The target was an ATP-binding protein from Streptosporangiales.

Target sequence: MGRQVLRASFARGRITLLRRVVAEHAAHEGLSGRRLEDFVLAVNEITTNAVIHGGGYGRLRLWSHDGRLWCEVTDEGPGLSPGWMSDMRPPAGLEFRGRGLWLTRMLCADIMIVSGPGGTTVTFAAVDR

Starting minibinder sequence: EVEVELTAKAVGAPRPSPLRIRLPREMARLLREALARATEPVYIPIIRSSGDPLPFYYVPERR

This is the structural model for those sequences.
């Protein structure tokens, strides 16, 4: 069972404010130094991807569970098309190419992405210790 | 960590098969919730800090 830390909506033009709010809450939860910087950078990359590839609007949640800070970013943009099984390719923007998603892999402990016709949700956690 | 078992199509596989995945407890909970809500096929890449990505497609049962 997790403890909610932050719930916010965001849109294009509001990412910098969201980043600052996330940094404040993450610091309050005990992240500092490199861990805080890396977590905030990951949040920035994921929320930017949501705006760019997810229709310009998203929602963010932070929560604490078992001493780890978790983040979830949800958008309602396009995801997998109904015919995806015959193509076997990830949707554009969800490939592990470019700096955003690969950088997030290097900066955070665990990442799960769920992408379908109703949108994309990215869940990740700050690195322990 | 906990083990989650599901029937899904791993990337590169010809058909769905049982998959067993070890995940942090919180991530396992969120995965099960996402699968329960899915009404259309979804793509689920999971990246663990300890290994290579494990992407799969989940196709929910109709009805």
């Amino acid at each position: 069972m997790g403890r909610q830390v932050l719930r916010a909506s965001f849109a294009r033009g509001r990412i910098t404010l969201l980043r600052r709010v996330v940094a404040e809450h993450a610091a309050h939860e005990g992240l500092s130094g490199r861990r805080l910087e890396d977590f905030v950078l990951a949040v920035n990359e994921i929320t930017t991807n949501a705006v760019i590839h997810g229709g310009g609007y998203g929602r963010l949640r932070l929560w604490s569970h078992d001493g780890r800070l978790w983040c979830e970013v949800t958008d309602e943009g396009p995801g997998l098309s109904p015919g995806w099984m015959s193509d076997m390719r990830p949707p554009a923007g969800l490939e592990f190419r470019g700096r955003g998603l690969w950088l997030t892999r290097m900066l955070c402990a665990d990442i799960m992405i769920v992408s379908g016709p109703g949108g994309t949700t990215v869940t990740f956690a700050a690195v322990d210790r | 960590e906990v083990e989650v078992e599901l029937t899904a199509k791993a990337v590169g596989a010809p058909r769905p098969s049982p998959l067993r995945i070890r995940l942090p407890r919180e991530m396992a909970r969120l995965l099960r919730e996402a699968l329960a809500r899915a009404t259309e096929p979804v793509y689920i890449p999971i990246i663990r800090s300890s290994g290579d990505p494990l992407p799969f497609y989940y196709v929910p049962e109709r009805r």

All structures and binding outcomes below are computational predictions, and none was measured experimentally.

## Mutant 1

Binder tyrosine 43 was changed to asparagine and isoleucine 46 to lysine, both in strand 3. Tyr43 had contacted target Leu80 and paired backbones with Ser115, while Ile46 lay against target Met112. The mutant ranked far lower than the starting design, which remained the reference. No reliable complex was predicted. A charge beside nonpolar Met112 may have been costly, but the two changes were not separated.

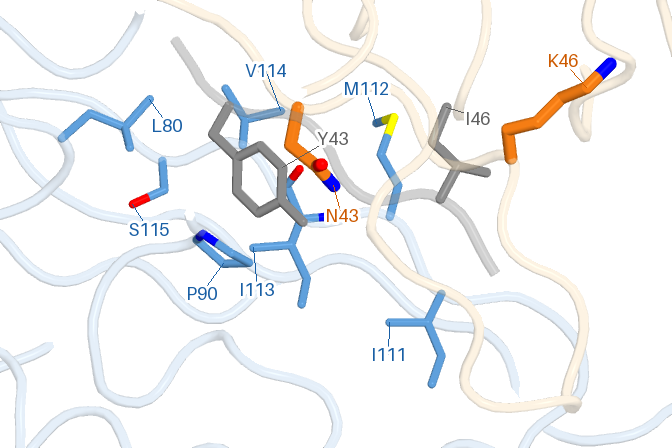
Tyrosine 43 to asparagine and isoleucine 46 to lysine, overlaid on the reference pose, with old side chains gray, new ones orange and target residues, including Leu80, Met112 and Ser115, blue. The close-ups each come from a single predicted structure, whose polar contacts are dashed; the discussion ignores those that don't recur across predictions.

## Mutant 2

In binder strand 4, proline 53, which only grazed target Trp102 and Arg105, was changed to glutamate. This gave a better predicted binder, which became the reference. Glu53 rested against target Phe96 and Arg105 and formed a salt bridge with the arginine, so complementary charge probably contributed.

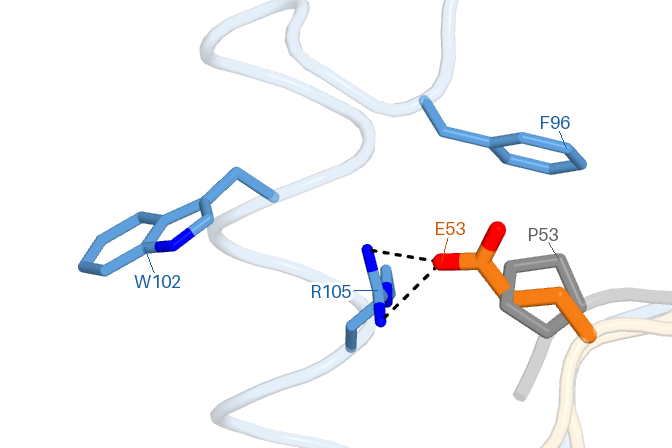
Proline 53 to glutamate, with target Phe96, Trp102 and Arg105.

## Mutant 3

Binder tyrosine 43 was changed to glutamate. In the reference it touched target Pro90 and Pro91 and shared a backbone hydrogen bond with Ser115. The predicted effect was strongly negative, and the binder could not be placed with confidence. Losing the ring's packing may have mattered in this particular sequence, but the cause was uncertain.

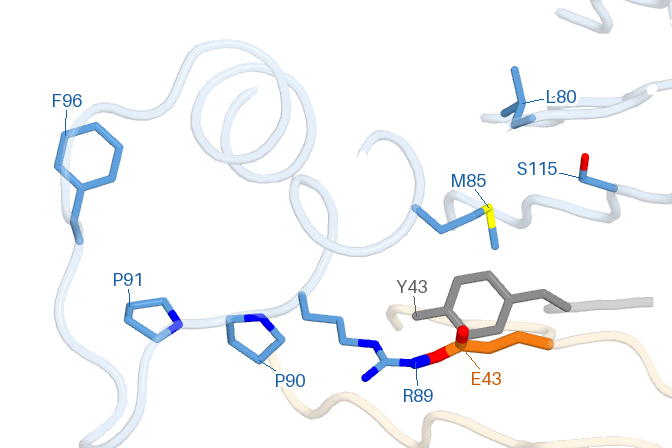
Tyrosine 43 to glutamate, with target Leu80, Pro90, Pro91 and Ser115.

## Mutant 4

Binder glutamate 40 was changed to phenylalanine and isoleucine 47 to valine. Loop residue Glu40 had touched target Pro117, and Ile47 in strand 3 had contacted target Phe96, Arg105 and Ile111, pairing backbones with the last. The mutant ranked far lower and yielded no dependable binding geometry. The shorter valine may have filled its site poorly, although the bulky phenylalanine could equally have been responsible.

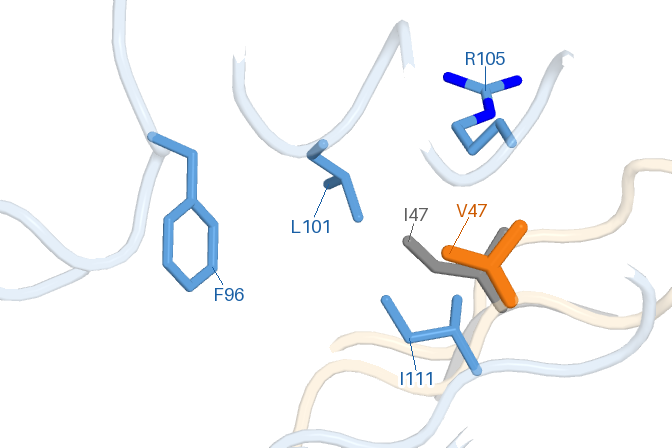
Isoleucine 47 to valine, with target Phe96, Leu101, Arg105 and Ile111.

## Mutant 5

Binder glutamate 53, which touched target Phe96 and formed the salt bridge to Arg105, was changed to arginine. The result was a poorer predicted binder, so Glu53 was kept. Arg53 put a positive charge near target Arg105, and repulsion in place of attraction likely outweighed a new contact between binder Arg29 and target Met1.

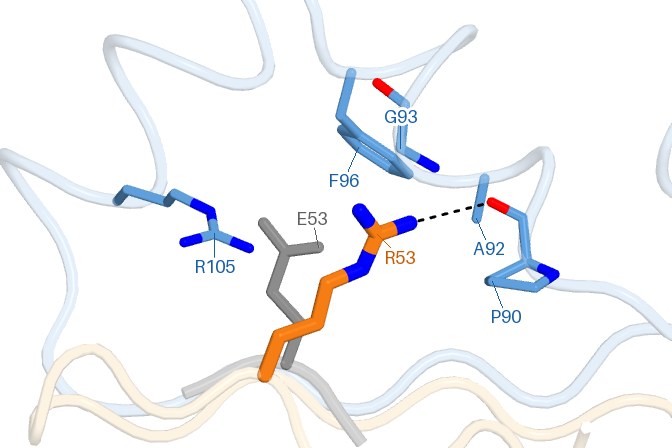
Glutamate 53 to arginine, with target Phe96 and Arg105.

## Mutant 6

In binder strand 3, proline 45 was changed to leucine. The proline had contacted target Phe96 and Ile113, with a backbone hydrogen bond to the latter. The mutant ranked far higher and became the reference. Leu45 kept both interactions with Ile113 but left Phe96. Binder Arg48 also lost its salt bridge to target Asp110, and binder Ser49 its packing against target Ala109. These contacts did not explain the gain; leucine may simply suit a paired strand better than the conformationally restricted proline.

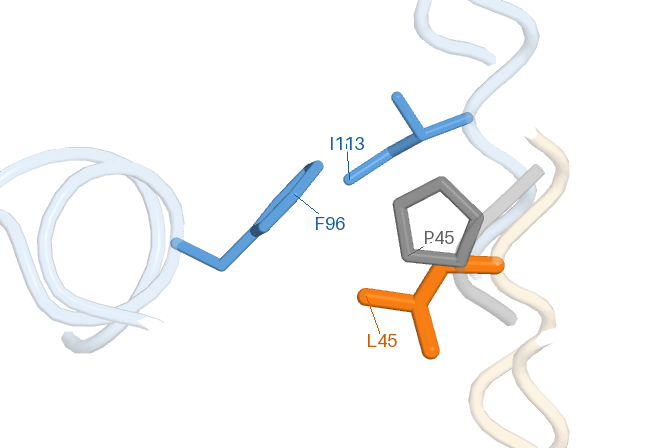
Proline 45 to leucine, with target Phe96 and Ile113.

## Mutant 7

Methionine 27 of the binder helix, which lay against target Trp70, Asp110, Ile111 and Met112, was changed to isoleucine. The predicted effect was neutral, and Met27 stayed. Ile27 retained all these partners except Ile111, which binder Ile47 picked up, while a few contacts elsewhere lapsed. Either nonpolar side chain apparently covered this patch adequately.

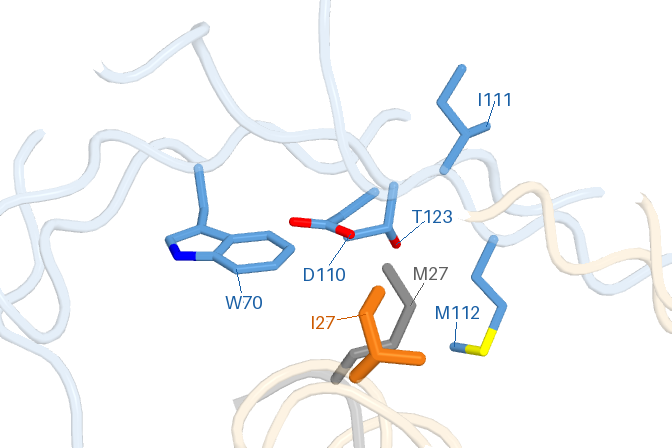
Methionine 27 to isoleucine, with target Trp70, Asp110, Ile111 and Met112.

## Mutant 8

Binder tyrosine 43, now touching target Leu80, Trp84 and Pro90 and still backbone-paired with Ser115, was changed to aspartate. The mutant ranked about level with the reference and was not adopted. Asp43 preserved the backbone bond and the Trp84 contact. Among other shifts, binder Leu45 moved its packing from target Ile113 to Trp84 and Met88. Leu45 might have made the strand more tolerant than it was of glutamate in mutant 3, but the two acids were never compared in the same background.

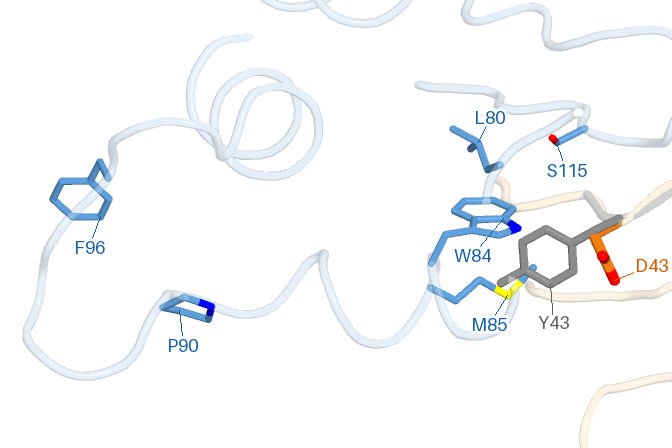
Tyrosine 43 to aspartate, with target Leu80, Trp84, Pro90 and Ser115.

## Mutant 9

In the binder helix, arginine 29, which only brushed target Trp63, was changed to tyrosine. Predicted binding was essentially unchanged, and the reference stood. Tyr29 found no consistent partner, suggesting a peripheral position, though binder Ile47 gained contact with target Ile111.

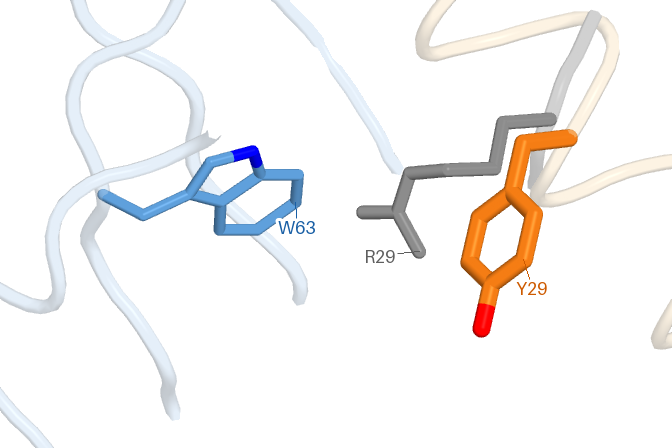
Arginine 29 to tyrosine, with target Trp63.

## Mutant 10

Binder proline 24 was changed to asparagine and isoleucine 46 to leucine. Pro24, in the loop before the helix, had touched target Trp70 and Asp110, and Ile46 had contacted target Met112. The predicted effect was positive, and both changes entered the reference.

Asn24 hydrogen-bonded to target Asp110, while Leu46 stayed on Met112. Binder Leu30 gained target Trp70 and Met112, and binder Ile47 gained Ile111, whereas binder Glu26 and Met27 lost some packing. The new hydrogen bond or the repacking could have helped, and neither change could be credited alone.

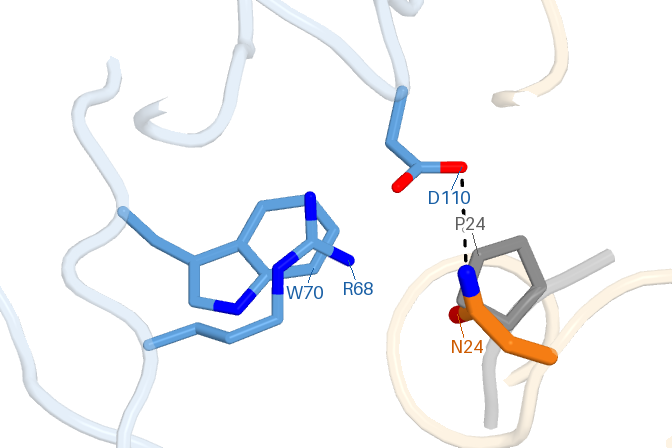
Proline 24 to asparagine, with target Arg68, Trp70 and Asp110.

## Mutant 11

Binder leucine 54, a strand 4 residue without persistent target contact, was changed to isoleucine. The ranking hardly moved, so Leu54 was retained. Binder Tyr43 gained contact with target Pro90, but Ile54 itself stayed off the interface, which probably explained the tolerance.

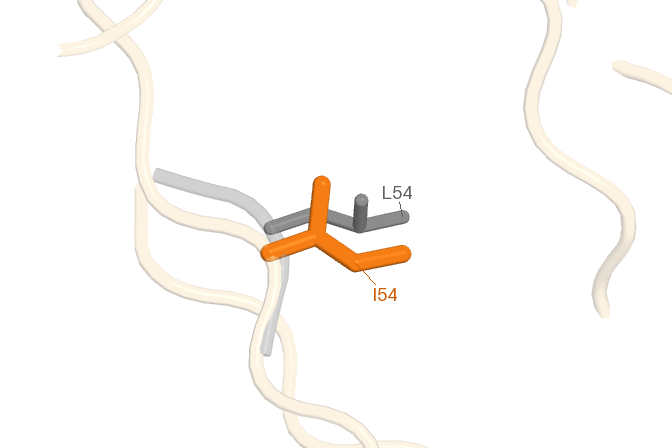
Leucine 54 to isoleucine, with no target residue near enough to draw.

## Mutant 12

In binder strand 3, arginine 48, by now in only marginal contact with target Asp110, was changed to lysine. The mutant was a comparable predicted binder and was not carried forward. Lys48 approached Asp110 just as loosely, so exchanging one positive group for another presumably altered little.

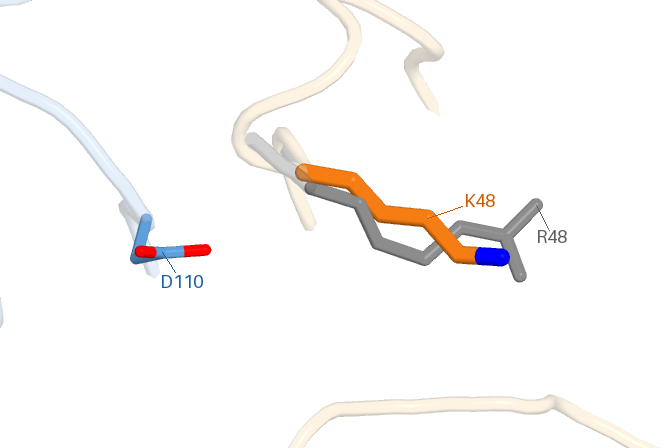
Arginine 48 to lysine, with target Asp110.

## Mutant 13

Binder tyrosine 57, which reached target Met85 and Met88 from strand 4, was changed to arginine. The predicted effect was negligible, leaving the reference in place. Arg57 touched only Met85, suggesting that neither the ring nor its contact with Met88 was essential.

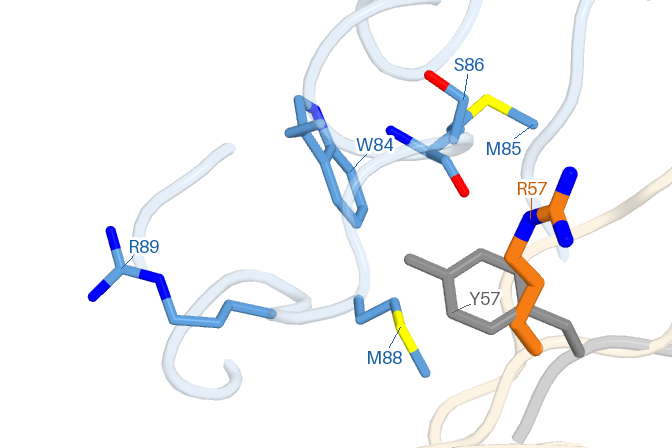
Tyrosine 57 to arginine, with target Trp84, Met85 and Met88.

## Mutant 14

In the binder helix, glutamate 26 was changed to asparagine and leucine 31 to arginine. Glu26 had hydrogen-bonded to target Trp63 and touched His65 and Trp70, while Leu31 rested on target Met112. This was a far poorer predicted binder, with no trustworthy placement on the target. Asparagine may have been too short to reach Trp63, or arginine too polar for Met112; their effects could not be separated.

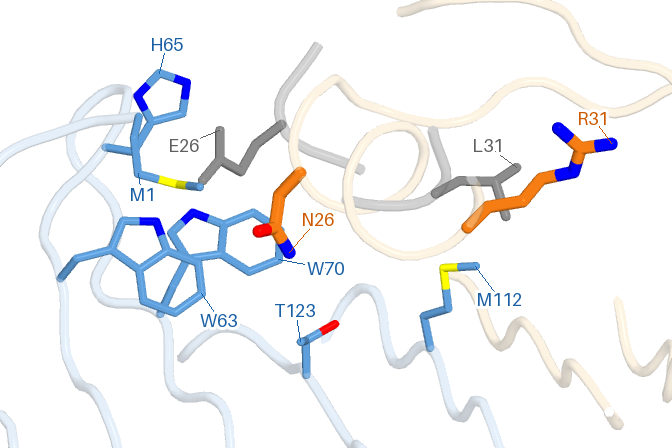
Glutamate 26 to asparagine and leucine 31 to arginine, with target Trp63, His65, Trp70 and Met112.

## Mutant 15

Binder asparagine 24 was changed to tryptophan and leucine 46 to methionine. Asn24 had hydrogen-bonded to target Asp110, and Leu46 had lain against target Met112. The mutant ranked lower and was set aside. Trp24 contacted target Arg68, Trp70 and Ala109 without that hydrogen bond, and Met46 remained on Met112. Binder Arg48 regained its salt bridge to Asp110, but binder Val42 and Ile47 lost packing against target Ser115 and Ile111, respectively. The added contacts apparently did not offset the losses, for which either change could have been responsible.

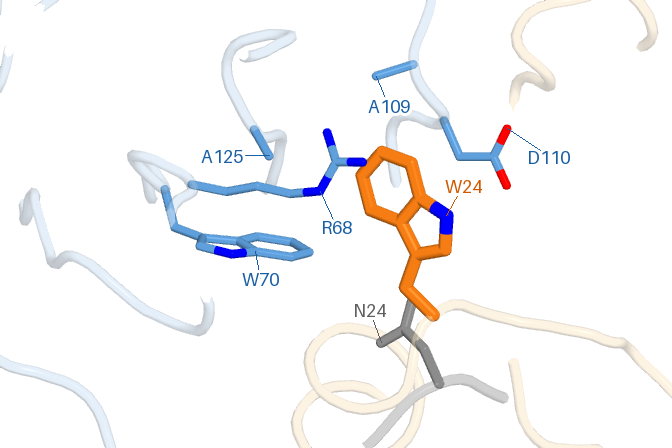
Asparagine 24 to tryptophan, with target Arg68, Trp70, Ala109 and Asp110.

## Mutant 16

In binder strand 1, lysine 9, which touched target Met88, was changed to tyrosine. The mutant ranked about the same, and Lys9 was kept. Tyr9 contacted target Met85 instead, and binder Val59 gained target Trp84. Trading one methionine contact for another was probably a roughly even exchange.

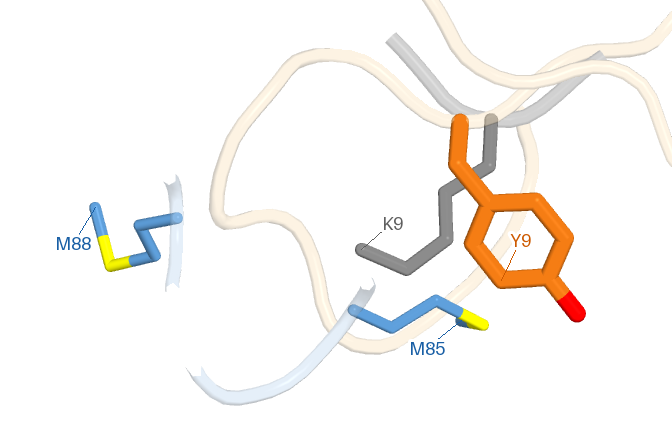
Lysine 9 to tyrosine, with target Met85 and Met88.

## Final design and target preferences

Mutant 10 was the best design overall and ranked far higher than the start, with a confidently predicted interface. It carried proline 24 to asparagine, proline 45 to leucine, isoleucine 46 to leucine and proline 53 to glutamate.

Final sequence: EVEVELTAKAVGAPRPSPLRIRLNREMARLLREALARATEPVYILLIRSSGDELPFYYVPERR

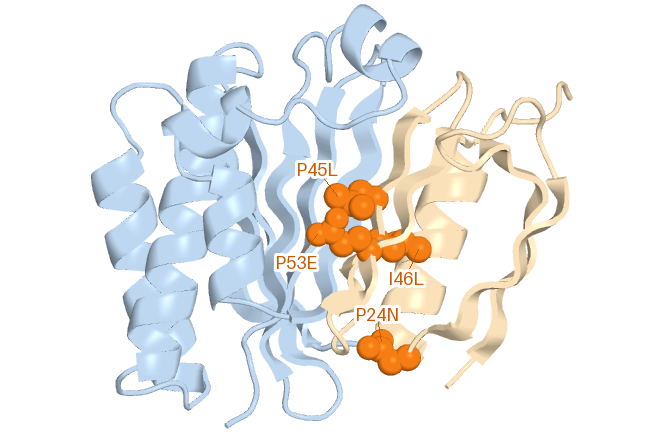
The final complex, with the target pale blue, the binder pale orange and side chains that differ from the start as orange spheres.

The predictions favored a binder strand whose positions 43, 45 and 47 paired backbones with target Ser115, Ile113 and Ile111. Nonpolar side chains occupied binder positions 42 and 44 to 47, and leucine at 45 was much preferred to proline. Binder Met27, Leu30, Leu31 and Leu46 covered the hydrophobic surface around target Trp70 and Met112. Around this core, the predictions favored an acid at binder position 53 facing target Arg105, and the best design had hydrogen bonds from binder Asn24 to target Asp110 and from binder Glu26 to target Trp63.

Binder positions 9, 27, 29, 48, 54 and 57 tolerated the one replacement tried at each, while tyrosine was the safest choice at 43. The predictions argued against a positive charge at 53. Less certainly, because these changes came in pairs, they disfavored positive charges at 31 or 46 beside target Met112, shorter side chains at 26 or 47, and large aromatic rings at 24 or 40.